Editing a nanobody against a CARDB domain-containing protein

Target, a CARDB domain-containing protein (possibly one domain of it): MTVTGVQRAQTGGLHAVVVTIVNTGLDTASYAVQVDFTDTSGKAVDSAVVGVEGLPAGDKAQPIAFSRAPADQTLLPVVVKAVRF

Starting nanobody, numbered sequentially along the chain: QVQLVETGGGLVQPGGSLKLSCAASGSSFRILEMGWYRQAPGKQRELVATMNLFGTTYSEDSVKGRFTISRDNAKNTVYLQMNSLKPEDTAVYYCNAELALRGLGDYWGQGTQVTVSS

Predicted complex (target, then binder):
């Protein structure tokens, strides 16, 4: 399992990131990922979870994680937890 | 498909308490996040509190310190303990569940009425 690439997307003022999930295994699997939105001091001010069920071997998914934090706050997204099941 | 069943609503005096329950049944699929929204007459539905599969919670500012979200991991059930209830908490409370299903969105319960009145 690989969680790569977190990029901000245009959302009309909401903080959002694209989470790239690649199934590098041999079997279909499901994934869940928690993204924390951190302030400039590195402190998490919000969190979101995204996932995909039944991702075929070798395939990828790019769910979008959103934050409820005010759009004018500078936030850096960090992937902090992931599970494959 | 997943069914959400809310219980625990009712009429209570200001300052009182209620505990809402939401049980998810149907699929054995992993639930990513469960939570509570509410909608008062003439207002938009608003988020109250959530808890994700990793145990991370969120609560809106107006209920922090008064409402506590918790869960029973084995039963796909979340609870909302509501203390120090105020008339402005009067609303229909909806359970929401987000599943890790490809191409599927959120699931919603039918709602339970909470009325805070003298």
């Amino acid at each position: 399992m690989t969680v790569t690439g977190v990029q901000r997307a245009q959302t009309g003022g909401l903080h959002a990131v694209v989470v790239t999930i690649v199934n590098t295994g041999l079997d279909t699997a499901s994934y869940a990922v928690q993204v924390d939105f951190t302030d400039t001091s590195g402190k998490a001010v919000d969190s979101a979870v995204v996932g995909v069920e039944g991702l075929p071997a070798g395939d990828k998914a790019q769910p979008i994680a959103f934050s409820r934090a005010p759009a004018d706050q500078t936030l850096l997204p960090v992937v902090v937890k992931a599970v494959r099941f | 498909q997943v069914q959400l069943v809310e219980t625990g609503g009712g009429l209570v005096q200001p300052g009182g308490s209620l505990k809402l329950s939401c049980a998810a049944s149907g699929s054995s699929f992993r639930i990513l996040e469960m939570g509570w929204y509410r909608q008062a007459p003439g207002k938009q539905r608003e988020l109250v509190a959530t808890m994700n599969l990793f145990g991370t919670t969120y609560s809106e500012d107006s209920v922090k310190g008064r409402f506590t979200i918790s869960r029973d991991n084995a039963k796909n059930t979340v609870y909302l303990q509501m203390n120090s209830l105020k008339p402005e908490d009067t609303a229909v409370y909806y359970c929401n569940a987000e599943l890790a299903l490809r191409g599927l969105g959120d699931y919603w319960g039918q709602g339970t009425q909470v009325t805070v009145s003298s």

Every structure and change in binding described here was predicted by computation, and none was measured.

The first trial, R30Y/Y58K, changed the binder's R30 in CDR1, which lay against target F85, and its Y58 in CDR2, which rested on target R68. The pair was predicted to be strongly deleterious, and no reliable bound structure emerged. A lysine near R68 may have been repelled, but the effects of the two edits could not be separated.

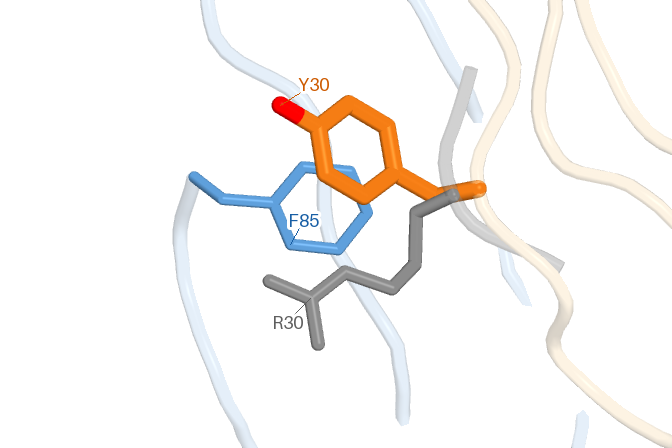
R30Y overlaid on the parent's pose beside target F85, with the old side chain in gray, the new one in orange and the target in blue. Dashes in these pictures mark polar contacts in a single prediction; the discussion ignores those that don't recur across predictions.

Next came N52T/T56S in CDR2. Both original residues hydrogen-bonded to target Q34, with T56 also packing against it and N52 against target V49. The predicted effect was strongly deleterious. The hydrogen bonds and the V49 contact survived, but S56 no longer packed on Q34, and binder L53 came away from target A32. Close fit apparently mattered here as well as hydrogen bonding.

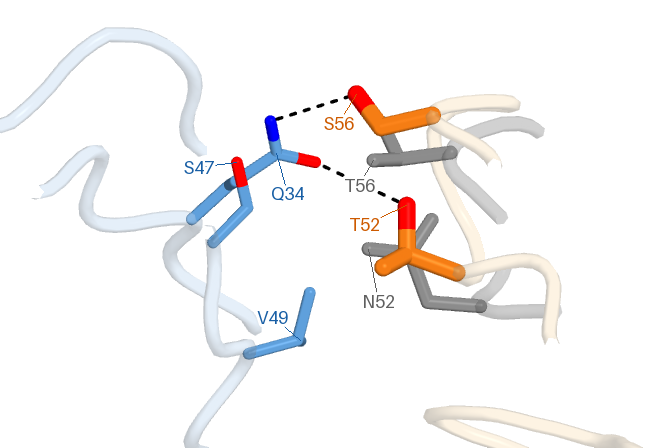
N52T/T56S with target Q34, S47 and V49.

F54Q replaced the CDR2 phenylalanine that covered A32, V33, Q34, V49, K81, A82 and V83 on the target's strands. This was predicted to be severely deleterious, and the nanobody could no longer be placed with confidence. A flexible, polar amide was probably a poor substitute for a broad ring on this largely nonpolar patch.

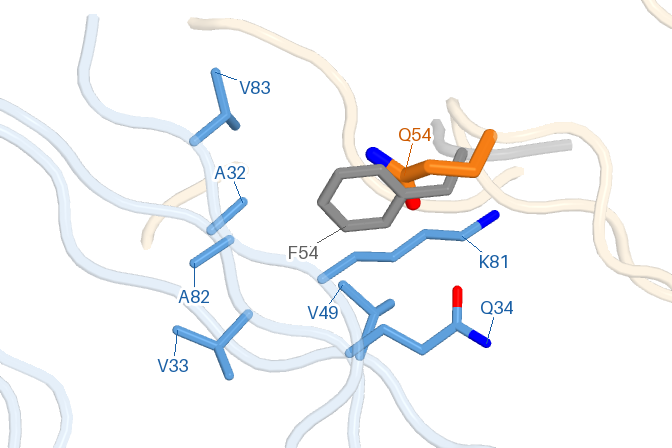
F54Q overlaid on the parent's pose, with target A32 to Q34, V49 and K81 to V83.

L53Y/Y58E altered two CDR2 residues, the leucine touching target A32 and the tyrosine on target R68. Together the edits were predicted to be deleterious. Y53 lay on target V83 instead, while E58 formed a salt bridge with R68 but also sat close to target D46. Repulsion from that aspartate may have offset the salt bridge, although the altered packing at position 53 could equally have contributed.

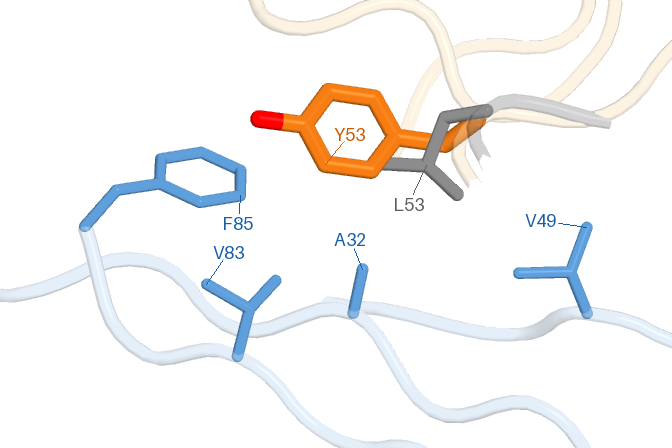
L53Y with target A32, V49, V83 and F85.

T56Y put a large ring in place of the threonine that both hydrogen-bonded to and packed against target Q34. It was predicted to be deleterious. The tyrosine rested on target S47 and made neither interaction with Q34, plausibly because its hydroxyl sat too far from the backbone to stand in for the threonine's.

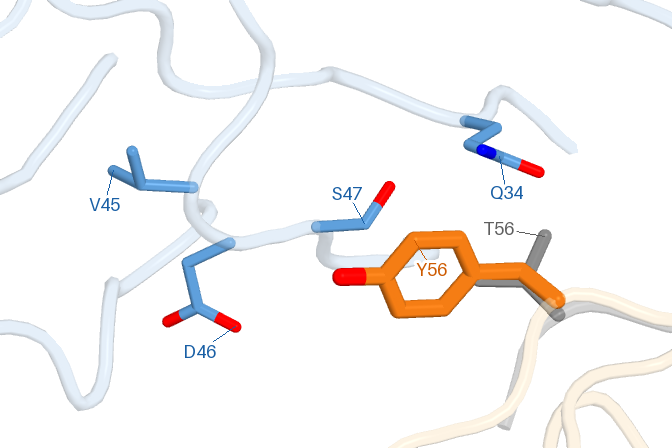
T56Y with target Q34, V45, D46 and S47.

In L32M/T56H, the same threonine at target Q34 changed along with the CDR1 leucine that contacted target V50. The combination was predicted to be strongly deleterious. Without a dependable model of the complex, there were no new contacts to show which edit was responsible.

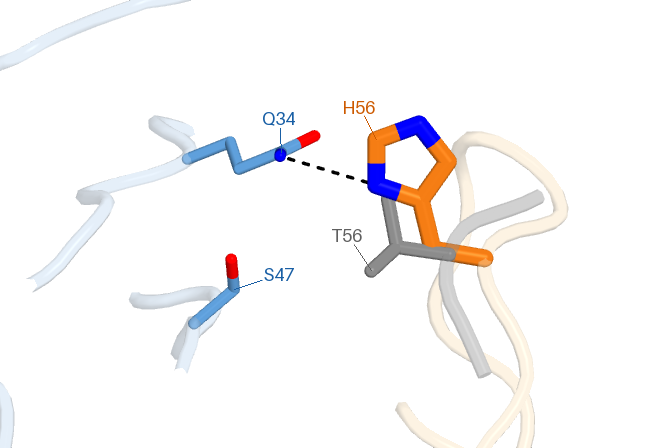
T56H with target Q34 and S47.

L32P changed only the leucine on target V50. This too was predicted to be highly deleterious, leaving the binding mode uncertain. Proline restricts the backbone and lacks leucine's reach, so it may have distorted CDR1 as well as shortening a contacting side chain.

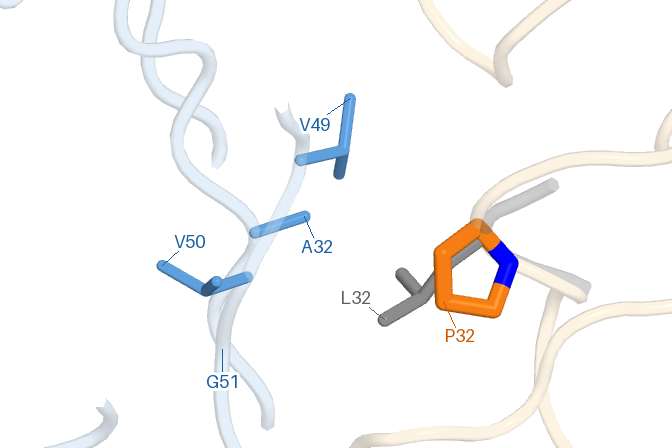
L32P with target A32, V49, V50 and G51.

A100L enlarged a CDR3 alanine whose contact was a backbone-to-backbone hydrogen bond with target E53. The edit was predicted to be beneficial, and the variant replaced the starting design as the parent. That hydrogen bond was no longer seen, but the leucine packed across target G51, V52, E53 and F85. It probably buried surface that the alanine's methyl group could not reach.

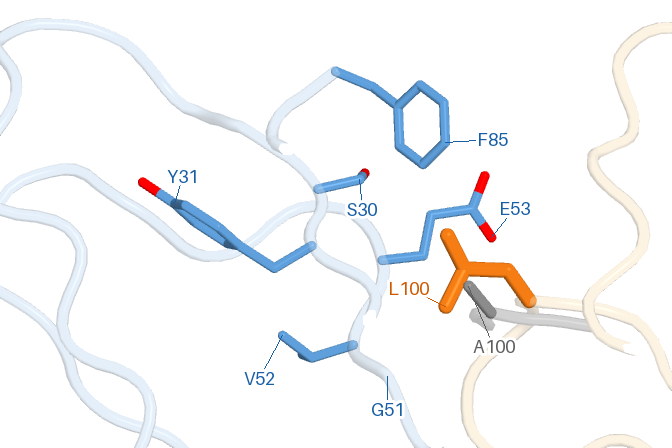
A100L with target S30, Y31, G51 to E53 and F85.

L100Y then exchanged that leucine, spread over target G51 to E53 and F85, for an aromatic residue. Relative to the new parent, it was predicted to be deleterious. The tyrosine kept only the V52 contact, suggesting that a long, flat side chain fitted this site less well than a compact, branched one.

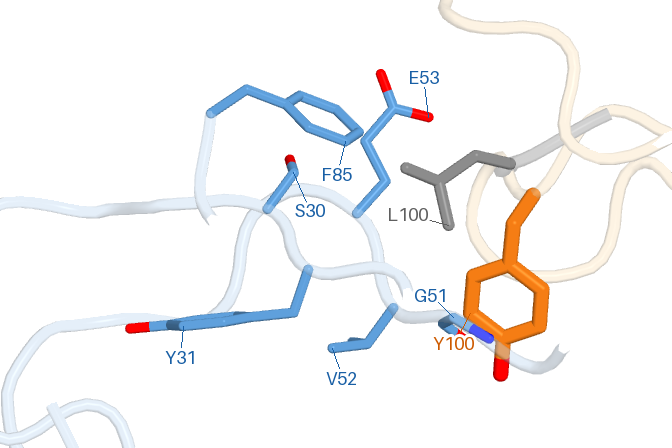
L100Y with target S30, Y31, G51 to E53 and F85.

F54L placed a smaller hydrophobic residue where the CDR2 ring lay on target A32 to Q34, V49 and K81 to V83. A strongly deleterious effect was predicted. The leucine still touched Q34, K81 and V83, and its backbone hydrogen-bonded to K81, but it missed the rest of the patch. Binder Y58 also lost target R68, and binder L100 lost target F85. Taken with F54Q, this suggested that the ring's breadth mattered beyond simple hydrophobicity, perhaps helping to seat the whole interface.

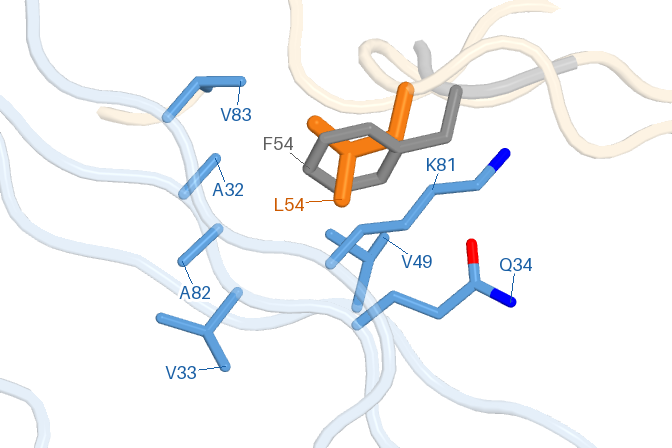
F54L with target A32 to Q34, V49 and K81 to V83.

N52W/L101Y introduced aromatics at the CDR2 asparagine that engaged target Q34 and V49 and at a CDR3 leucine that only grazed target E53. The pair was predicted to be severely deleterious, with no well-defined complex. Tryptophan may have been too bulky for the space beside Q34, though neither edit was tried alone.

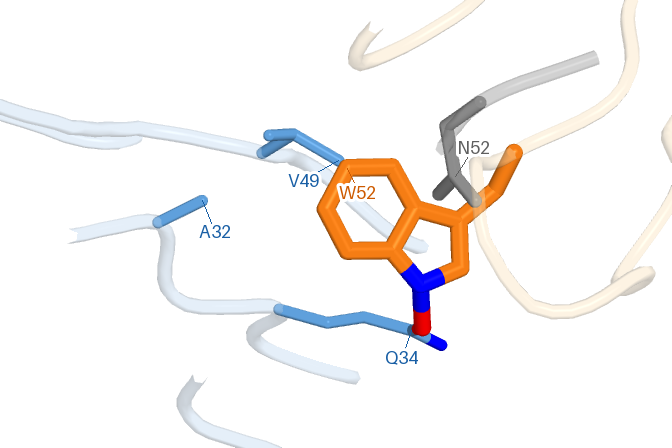
N52W with target A32, Q34 and V49.

L101R/L104N replaced two CDR3 leucines, the first brushing target E53 and the second making no consistent target contact. These edits were predicted to be beneficial, and both joined A100L in the parent. R101 still only brushed E53 and N104 had no stable partner on the target, while binder framework residue L47 gained a contact with target R68. The local contacts did not explain the gain. A positive charge near E53 or less exposed hydrophobic surface might have helped, but no salt bridge was seen.

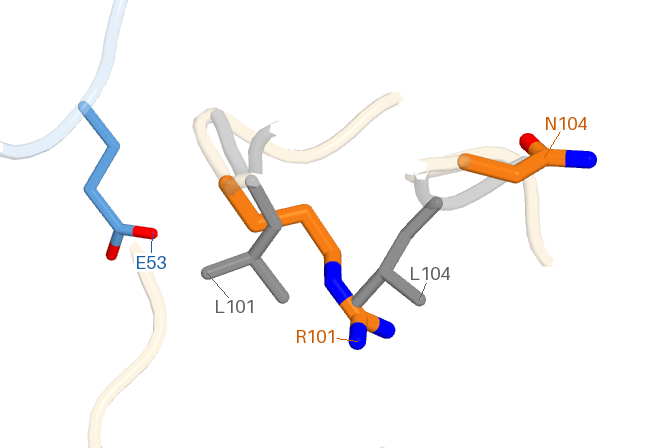
L101R/L104N with target E53.

L32M/L100G changed the CDR1 leucine, which in this parent lay on target V49, and removed the CDR3 side chain covering target G51 to E53 and F85. It was predicted to be strongly deleterious. The nanobody shifted, leaving M32 without a steady contact and G100 making backbone hydrogen bonds with target V49 and F66. Binder I31 moved onto target A32 and F85 and binder L99 onto target V49, while binder L47 left target R68. The new contacts apparently did not make up for the original seating, which either leucine may have helped to hold.

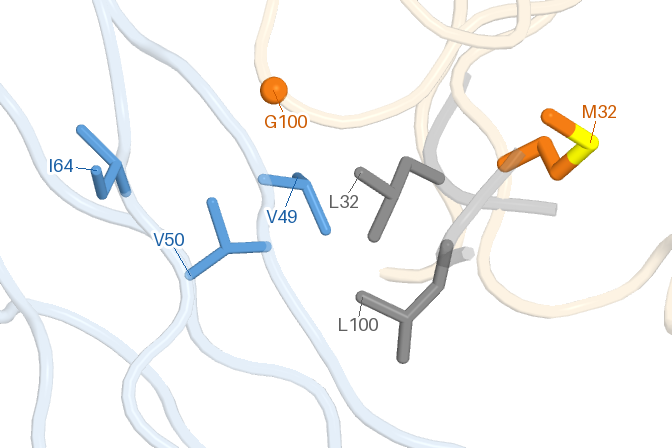
L32M/L100G with the parent overlaid on the new pose, beside target V49, V50 and I64.

L53S/L100E made polar the CDR2 leucine, by now touching target A32 and F85, and the CDR3 leucine on target G51 to E53 and F85. The predicted effect was again strongly deleterious, and no trustworthy pose was found. Loss of nonpolar packing around F85 and repulsion between binder E100 and target E53 were both plausible causes.

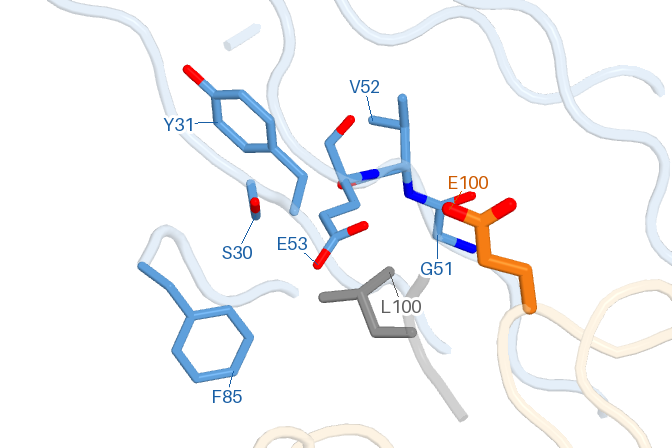
L100E overlaid on the parent's pose, with target S30, Y31, G51 to E53 and F85.

R30Y returned as a single edit at the CDR1 arginine lying against target F85. Alone, it was predicted to be deleterious. The tyrosine also packed on F85, so the contacts gave no clear reason. Arginine's charge or flexibility may have counted for something.

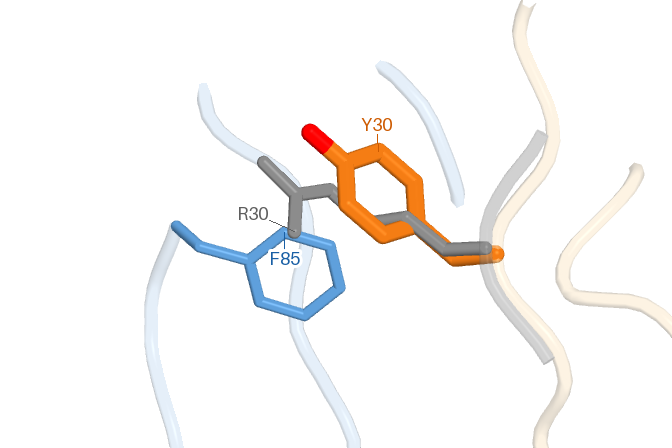
R30Y with target F85.

L53R put a long, charged residue in place of the leucine on target A32 and F85. The edit was predicted to be highly deleterious. Although the arginine touched the same residues, the pose moved, and packing was lost between binder R30 and target F85 and between binder T56 and target Q34. Accommodating a charged group on this nonpolar spot probably displaced its neighbors.

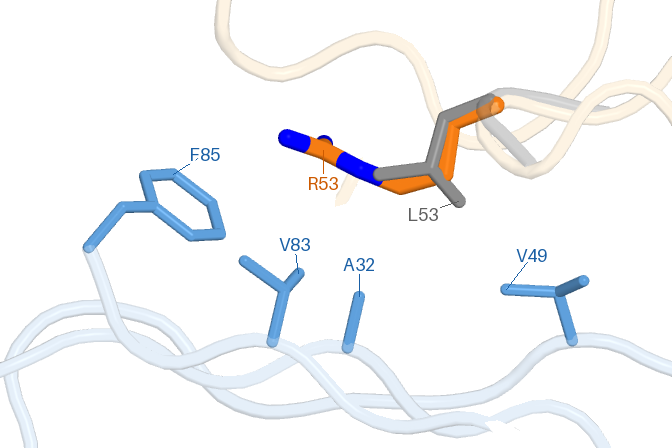
L53R with target A32, V49, V83 and F85.

Y58A/L100Q removed the ring on target R68 and substituted an amide for the leucine over target G51 to E53 and F85. This combination was predicted to be deleterious. A58 made no lasting contact, and binder L47 also lost R68. Q100 hydrogen-bonded to the backbone of target Y31 and V52 but packed only on E53. The new bonds seemingly did not repay the lost packing, though the cost could not be assigned to either edit.

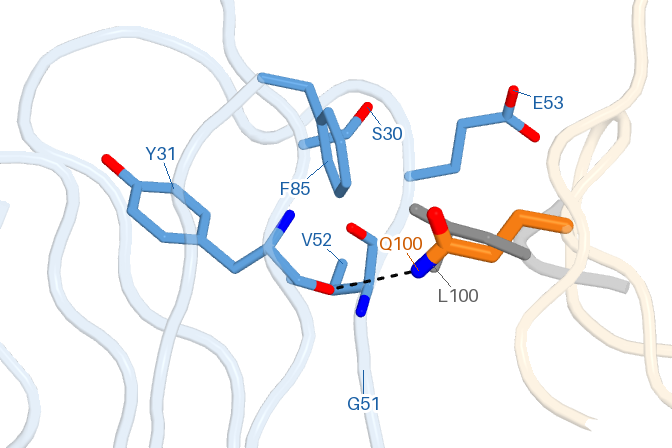
L100Q with target S30, Y31, G51 to E53 and F85.

L100N brought a shorter amide to the same leucine's site on target G51 to E53 and F85. It was predicted to be deleterious. The asparagine touched G51 and hydrogen-bonded to the V52 backbone, but the remaining packing disappeared, as did the contact of binder L47 with target R68. Nonpolar coverage appeared to be worth more here than a hydrogen bond.

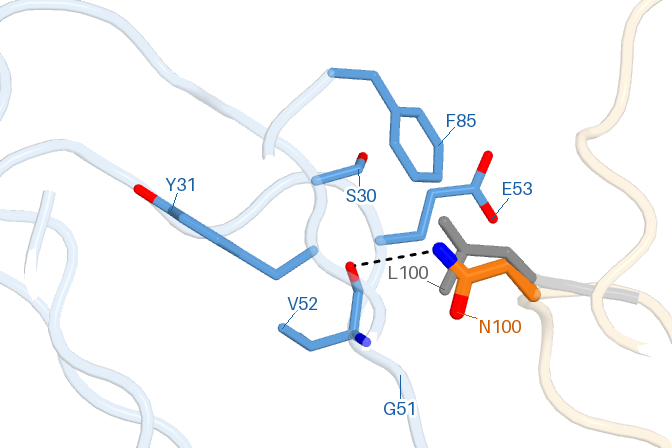
L100N with target S30, Y31, G51 to E53 and F85.

The best design overall carried A100L/L101R/L104N, which together were predicted to be strongly beneficial relative to the start, and its interface was modelled with confidence.

Final nanobody: QVQLVETGGGLVQPGGSLKLSCAASGSSFRILEMGWYRQAPGKQRELVATMNLFGTTYSEDSVKGRFTISRDNAKNTVYLQMNSLKPEDTAVYYCNAELLRRGNGDYWGQGTQVTVSS

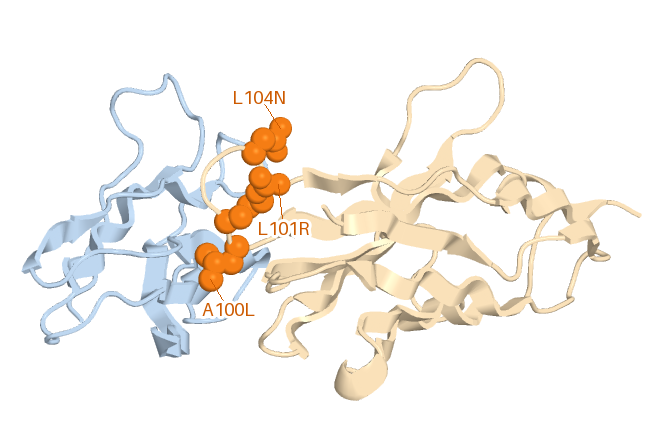
The whole final complex, with the target in pale blue, the binder in pale orange and the side chains changed by A100L/L101R/L104N as orange spheres.

The predictions favored a binder that covered the target's strands with closely fitting nonpolar side chains. In the final model, binder F54 spread over target A32 to Q34 and K81 to V83, and neither leucine nor glutamine could replace its ring. Binder L100 covered target G51 to E53 and F85, where leucine was preferred to alanine, tyrosine and asparagine. The binder's L53 on target A32 and F85, and its L32 on target V49, were also best left as leucines among the variants tried.

Around that core, the models favored the binder's compact polar N52 and T56 at target Q34, its R30 at target F85, and its Y58, joined by framework L47, at target R68. Binder R102 hydrogen-bonded through its backbone to target E53, and also bonded to the backbone of target G54. The polar pair R101 and N104 was favored at CDR3 positions that hardly met the target. The predictions argued against shrinking the hydrophobic anchors or making them polar or charged, against proline at binder position 32, and against bulky rings at the binder positions that hydrogen-bonded to target Q34. No variant that traded established packing for a new hydrogen bond or salt bridge was predicted to bind better.